# Substitutions in a minibinder against SYNPCC7002_A1590

Target, the uncharacterized *Picosynechococcus* sp. protein SYNPCC7002_A1590: MAIRFQALEVVALSVPEAPRPIQEYLQDIDCLVGAIADPERTEKIAPDQYQLKMRPIGFLDLYKFQPIVTLKIWCDRHYQVHIKSLDYQLRGLEPFMKGFKLDVTGRLQPIADEQEQWLLEGEADLQVKLELPPPLWFTPKALVKKTGDRLLREILQRIKGQLLDQLVRDYQVWANGTRENSACGDRLETHP

Starting minibinder, 70 residues: DDKFDSEEALERYIRRLYEFKRRVRQDWYRMLREPEEGEGEKERYRAAYRRFLVMFELLVAGNRRGFAAQ

Predicted structure:
Amino acid sequence: MAIRFQALEVVALSVPEAPRPIQEYLQDIDCLVGAIADPERTEKIAPDQYQLKMRPIGFLDLYKFQPIVTLKIWCDRHYQVHIKSLDYQLRGLEPFMKGFKLDVTGRLQPIADEQEQWLLEGEADLQVKLELPPPLWFTPKALVKKTGDRLLREILQRIKGQLLDQLVRDYQVWANGTRENSACGDRLETHP
Amino acid sequence: DDKFDSEEALERYIRRLYEFKRRVRQDWYRMLREPEEGEGEKERYRAAYRRFLVMFELLVAGNRRGFAAQ
């Protein structure tokens, strides 16, 4: 039995004035990822690719698994940051990976309002399709659907909360020159 | 459909299944209290839950029979 889960989150936040423009900060993807992701669970594996190890997730107290997602994250020439999933695995649910598909897309972009005040506007869309394992075959479909959608929303809302709490602070530190750009990137471990 | 190394392993899995049943019941009643659900949808939900309870007992019995046969 196939089922789809989905979540969409949007964010807007004001960008304070700083000596260096927000557009320059957005080009430093390592700093951006370090500001909105848990550095202990995030690893840079290629110039524009990051592997995120999520905390283990429980589903209806029946399954416990750890999602591991590889994301391509880059800034285009118009200072828009893009996120796209490349690969994924569910540690603890390997036998059920057949028929599992995960699609993450996201963007974050600077926008000037009518008063020339800068905003960061973003959105993330997370979709999961999978074949339900046997005990879930007879579990009420509406419950399974709502549970899965809520889990995806909670993941996106945690990322949104970190962005709201941390990105502006990190930008201000970066912009005031108290540390080099590489200091943000140093929080992300790279392993060959 | 699971194979178990011991009766203890079977009973641990059965206990986990009952935890799952309890969680389904809890979340199910929360869903039925949502104010935007229509009466027809609530009846479909109740029918689905009754079927779940029947199938759950068949699942538990099936695992016990499978262990006894191995």
């Amino acid at each position: 039995m196939a089922i789809r889960f989905q979540a969409l989150e949007v964010v807007a936040l004001s960008v304070p004035e700083a000596p260096r423009p927000i557009q320059e900060y957005l080009q430093d993807i390592d700093c951006l990822v370090g500001a909105i992701a848990d550095p202990e669970r995030t690893e840079k594996i290629a110039p524009d690719q990051y592997q995120l190890k999520m905390r283990p997730i429980g589903f209806l107290d029946l399954y416990k698994f750890q999602p591991i997602v590889t994301l391509k994250i880059w800034c285009d020439r118009h200072y828009q940051v893009h996120i796209k999933s490349l690969d994924y695995q569910l540690r603890g649910l390997e036998p059920f990976m057949k028929g599992f598909k995960l699609d993450v897309t996201g963007r974050l972009q600077p926008i000037a309002d009518e008063q020339e005040q800068w905003l960061l506007e973003g959105e993330a869309d997370l979709q999961v399709k999978l074949e339900l394992p046997p005990p879930l075959w007879f579990t009420p479909k509406a419950l399974v659907k709502k549970t899965g959608d809520r889990l995806l929303r909670e993941i996106l809302q945690r990322i949104k909360g970190q962005l709201l709490d941390q990105l502006v602070r990190d930008y201000q530190v970066w912009a005031n020159g108290t540390r080099e750009n590489s200091a943000c990137g140093d929080r992300l471990e790279t392993h060959p | 459909d699971d194979k178990f190394d011991s009766e203890e392993a079977l009973e641990r899995y059965i206990r986990r299944l009952y935890e799952f049943k309890r969680r389904v019941r809890q979340d199910w009643y929360r869903m039925l209290r949502e104010p935007e659900e229509g009466e027809g949808e609530k009846e479909r939900y109740r029918a689905a839950y009754r079927r779940f309870l029947v199938m759950f007992e068949l699942l538990v019995a099936g695992n016990r029979r499978g262990f006894a046969a191995q």

The target site was largely hydrophobic, spanning Leu60, Leu62 and the stretch from Pro134 to Leu143, with charged residues such as Asp61 and Lys146 alongside. The binder engaged it mainly through two helices. Each round modified the incumbent, the best design so far. All structures and binding effects, however plausible, were computed rather than measured.

## Round 1: Ala48→Val, Tyr49→Leu, Phe52→Asp

With Ala48→Val, Tyr49→Leu and Phe52→Asp in helix 2, the design ranked far worse. No reliable complex emerged. Binder Phe52 had packed against target Phe138, Thr139 and Pro140, while the other two reached only Pro140. Putting a carboxylate on this nonpolar patch was a likely cause.

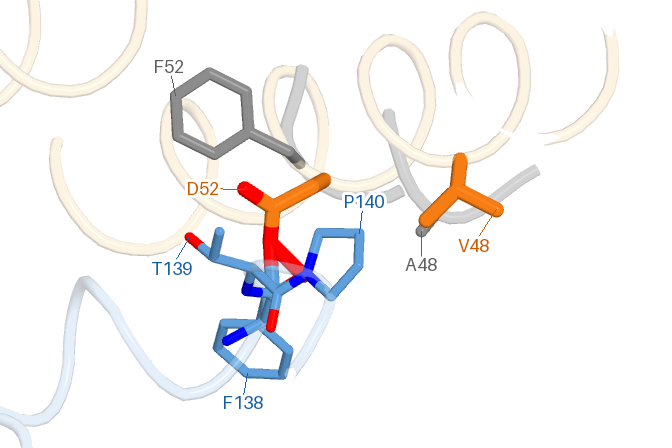
Phe52→Asp and Ala48→Val (old side chains gray, new orange) with target Phe138, Thr139 and Pro140 (blue). The close-ups each come from a single predicted structure, whose polar contacts are dashed; the text goes by what most predictions agree on, which may be fewer bonds.

## Round 2: Phe20→Tyr, Met31→Leu

Phe20→Tyr and Met31→Leu, in helix 1, gave a far poorer predicted binder. Its placement was uncertain. Binder Phe20 had nestled among target Leu60, Leu62, Pro135, Leu136 and Thr139, and binder Met31 against target Ala142, Leu143 and Lys146. Either a buried hydroxyl or leucine's branching may have spoiled the fit.

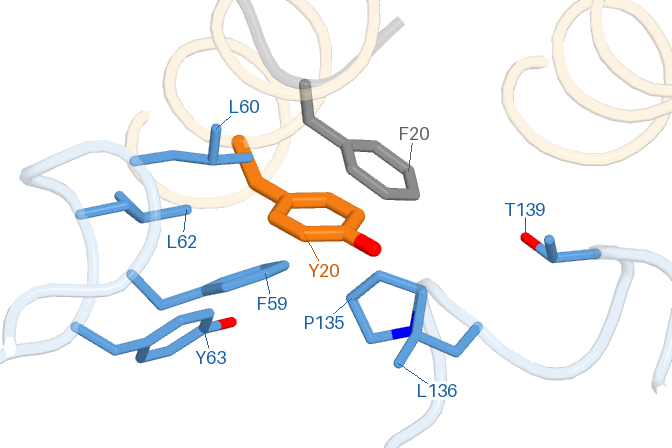
Phe20→Tyr with target residues including Leu60, Leu62, Pro135 and Leu136.

## Round 3: Asp2→Met, Leu59→Tyr

The variant carrying Asp2→Met and Leu59→Tyr ranked far better and became the incumbent. In helix 2, Tyr59 kept leucine's contacts with target Pro135 and Phe138 and added Pro134. Binder Leu17 also gained target Pro135, although binder Glu37 lost its salt bridge to target Lys146. Loop position 2 made no persistent contact in either form, so aromatic packing against the prolines seemed the likelier explanation.

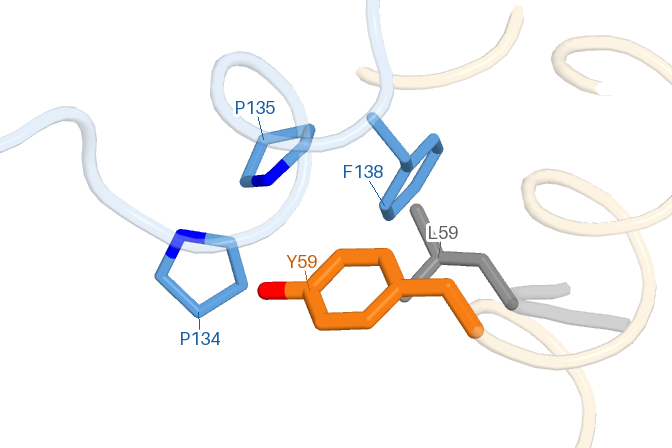
Leu59→Tyr with target Pro134, Pro135 and Phe138.

## Round 4: Leu17→Phe, Phe52→Met

After Leu17→Phe and Phe52→Met, the design was predicted to bind far worse. It could not be placed with confidence. Phenylalanine at 17 may have crowded target Pro135, or flexible methionine may have been a poor replacement for the ring against target Phe138 through Pro140.

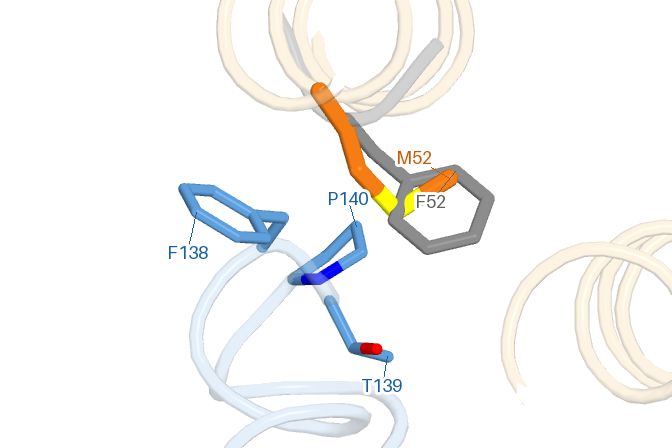
Phe52→Met with target Phe138, Thr139 and Pro140.

## Round 5: Asp27→Ile, Phe56→Val

Asp27→Ile with Phe56→Val ranked worse. Position 27 in helix 1 still met target Leu143, and position 56 in helix 2 still grazed target Phe138. The cost may have been indirect: binder Arg23 lost its salt bridge to target Asp61, and binder Val24 and Tyr45 lost target Thr139 and Ala142, respectively.

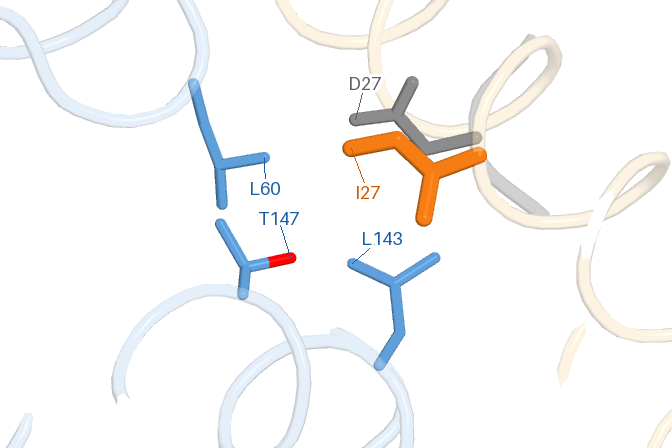
Asp27→Ile with target Leu60, Leu143 and Thr147.

## Round 6: Arg16→Leu, Met55→Tyr

Combining Arg16→Leu and Met55→Tyr produced a much poorer predicted binder. Arg16 in helix 1 had brushed target Asp61 and Leu62, and Met55 in helix 2 had rested on target Trp137 and Phe138. Lost charge or added bulk could have been responsible, but there was no dependable pose to examine.

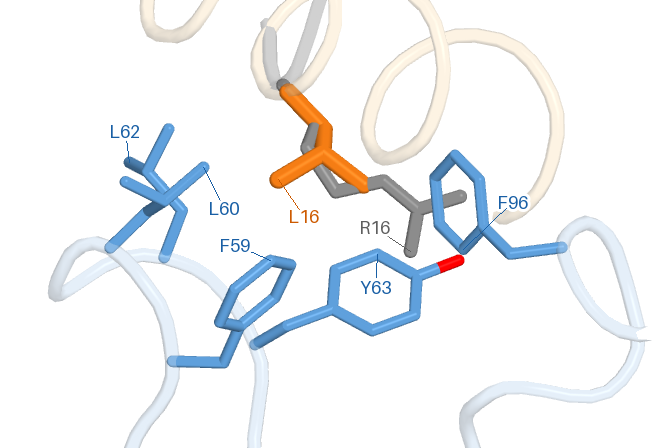
Arg16→Leu, with the old binder overlaid on the new pose, and target residues including Leu60, Leu62 and Tyr63.

## Round 7: Glu19→Arg, Asp27→Glu, Ala48→Asp

Together, Glu19→Arg, Asp27→Glu and Ala48→Asp ranked slightly better, and all were carried forward. Binder Glu27 kept target Leu143 and formed a salt bridge with target Arg150, plausibly through its longer reach. Binder Arg30 also came against Arg150. Of the other new residues, Arg19 only skimmed target Asp61, and Asp48 retained alanine's contact with target Pro140. Their separate contributions were unresolved.

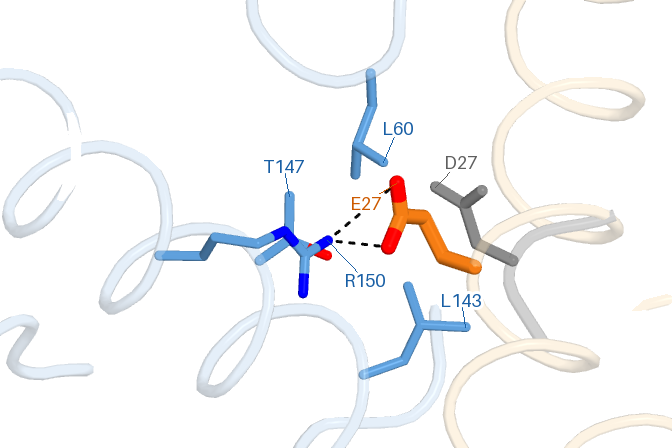
Asp27→Glu with target Leu60, Leu143, Thr147 and Arg150.

## Round 8: Arg16→Lys, Arg30→Glu, Met55→Lys

Arg16→Lys, Arg30→Glu and Met55→Lys left the ranking about the same, and none was kept. Glu30 removed a like-charge pairing with target Arg150, and Lys55 still lay against target Phe138. However, position 16 lost its packing on target Leu62 and its hydrogen bond to that residue's backbone, while binder Val24 lost target Leu143. These effects may have cancelled.

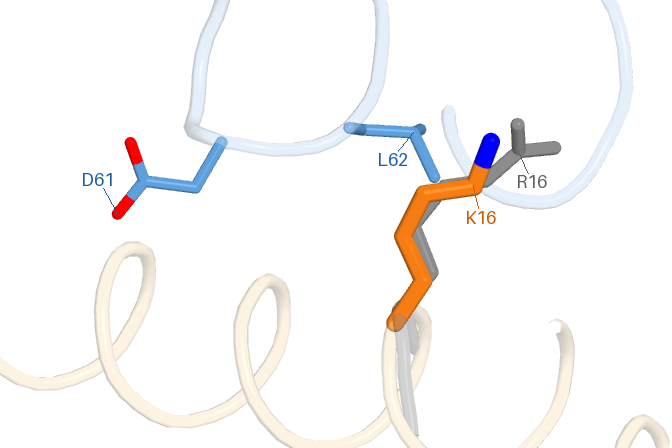
Arg16→Lys with target Asp61 and Leu62.

## Round 9: Phe20→Met, Arg30→Glu, Glu37→Tyr

The design with Phe20→Met, Arg30→Glu and Glu37→Tyr was predicted to bind worse. Met20 held target Leu60 and Leu62 but no longer reached Pro135, Leu136 or Thr139. Glu30 and Tyr37 made no lasting contacts, so the incumbent's salt bridge from loop residue Glu37 to target Lys146 disappeared. New helix 2 packing on target Trp137 and Phe138 apparently did not compensate.

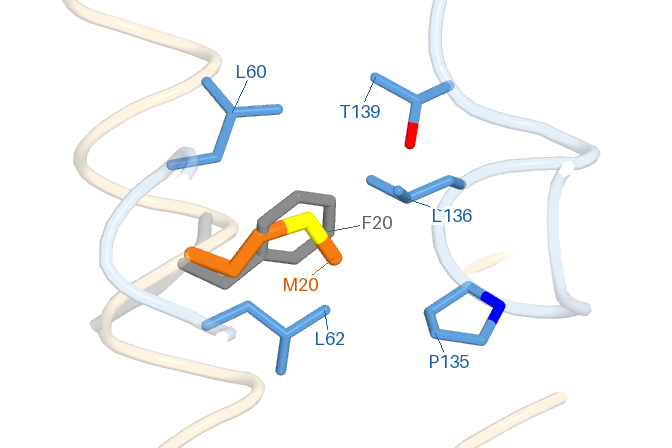
Phe20→Met with target Leu60, Leu62, Pro135, Leu136 and Thr139.

## Round 10: Arg23→Ile, Val24→Asn

Arg23→Ile and Val24→Asn, neighbors in helix 1, ranked far worse. The binding mode became uncertain. Arg23 had lain against target Leu60 and Asp61, and Val24 against target Thr139 and Leu143. A polar amide probably suited the latter surface poorly, although isoleucine could also have contributed.

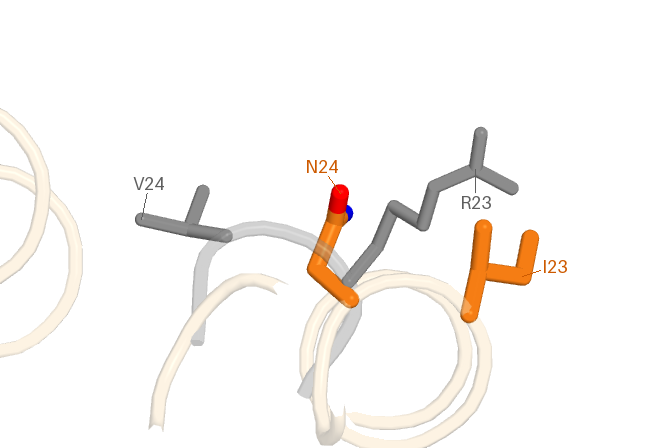
Arg23→Ile and Val24→Asn, with the old binder overlaid on the new pose and no target residue near enough to draw.

## Round 11: Tyr13→Ile, Arg23→His, Phe52→Ala

Introducing Tyr13→Ile, Arg23→His and Phe52→Ala made a far poorer predicted binder. No convincing complex was obtained. Tyr13 in helix 1 had only grazed target Pro135, making the loss of the Phe52 ring from target Phe138 through Pro140 a stronger suspect. An effect of His23 could not be excluded.

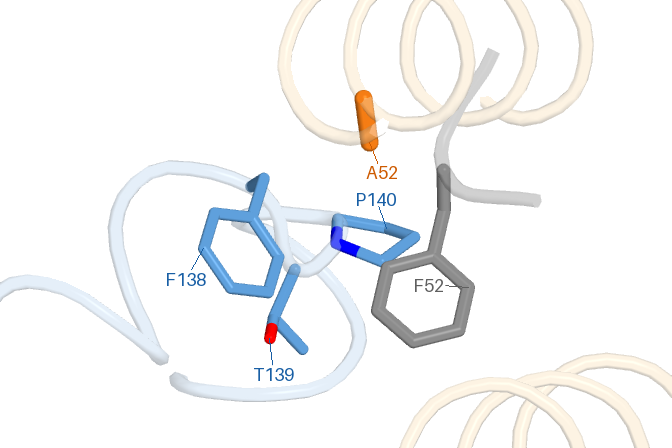
Phe52→Ala with target Phe138, Thr139 and Pro140.

## Round 12: Arg23→Met, Tyr45→Gln, Phe56→Trp

With Arg23→Met, Tyr45→Gln and Phe56→Trp, predicted binding was essentially unchanged, and the incumbent stayed. Met23 preserved packing on target Leu60 and Asp61, suggesting that a long, flexible chain mattered more here than charge. In helix 2, Gln45 gave up only marginal contacts with target Ala142 and Lys146, and Trp56, like phenylalanine, scarcely reached target Phe138.

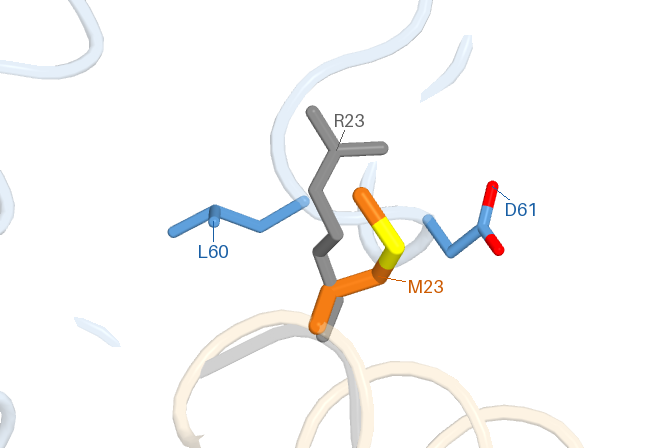
Arg23→Met with target Leu60 and Asp61.

## Round 13: Arg16→Phe, Glu27→Trp

The Arg16→Phe and Glu27→Trp variant ranked far worse. Both rings found packing, Phe16 on target Asp61 and Leu62, and Trp27 on target Pro140, Ala142 and Leu143. Yet the hydrogen bond to target Leu62 and the salt bridge to target Arg150 vanished, and binder Leu17, Phe20 and Arg23 lost some packing. The rings appeared to sacrifice polar interactions while disturbing helix 1's fit.

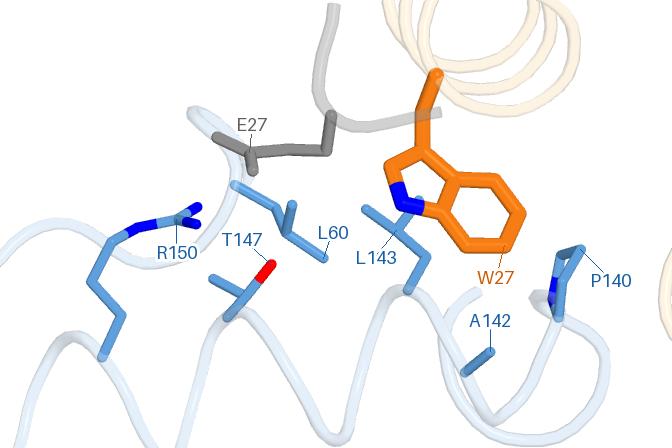
Glu27→Trp with target residues including Pro140, Ala142, Leu143 and Arg150.

## Round 14: Arg16→Lys, Trp28→His

Pairing Arg16→Lys with Trp28→His yielded a better predicted binder, which became the incumbent. Lys16 kept the hydrogen bond to the backbone of target Leu62 without arginine's packing. His28 in helix 1, like tryptophan, only brushed target Leu143, and binder Tyr59 lost target Pro134. These contacts did not explain the gain.

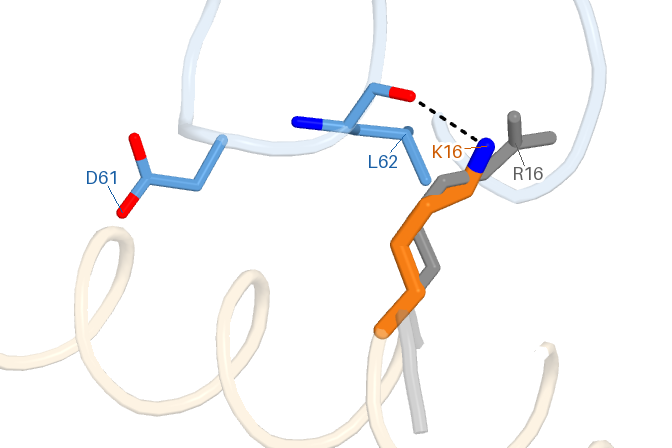
Arg16→Lys with target Asp61 and Leu62.

## Final design

The round 14 design was best overall and ranked far better than the start. It carried Asp2→Met, Arg16→Lys, Glu19→Arg, Asp27→Glu, Trp28→His, Ala48→Asp and Leu59→Tyr.

Final sequence: DMKFDSEEALERYIRKLYRFKRRVRQEHYRMLREPEEGEGEKERYRADYRRFLVMFELYVAGNRRGFAAQ

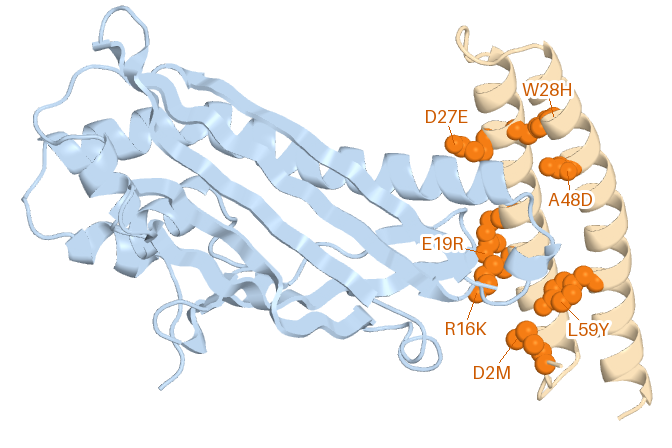
The final complex, with the target pale blue, the binder pale orange and side chains differing from the start as orange spheres.

## What the predictions favored

Because substitutions always came in groups, preferences at single positions remained inferences. The predictions favored an aromatic binding face: Phe20 spanning target Leu60, Leu62, Pro135 and Leu136; Phe52 covering target Phe138 through Pro140; and Tyr59 against target Pro135 and Phe138. Binder Leu17, Val24 and Met31 supplied nonpolar packing around it, and long, flexible side chains suited positions 23 and 55.

At the edges, the favored binder had lysine or arginine at 16 for the backbone of target Leu62, and glutamates at 27 and 37 for target Arg150 and Lys146. The predictions disfavored designs that replaced Phe20 or Phe52, even conservatively, made position 24 polar, or put hydrophobic side chains at 16 or 27.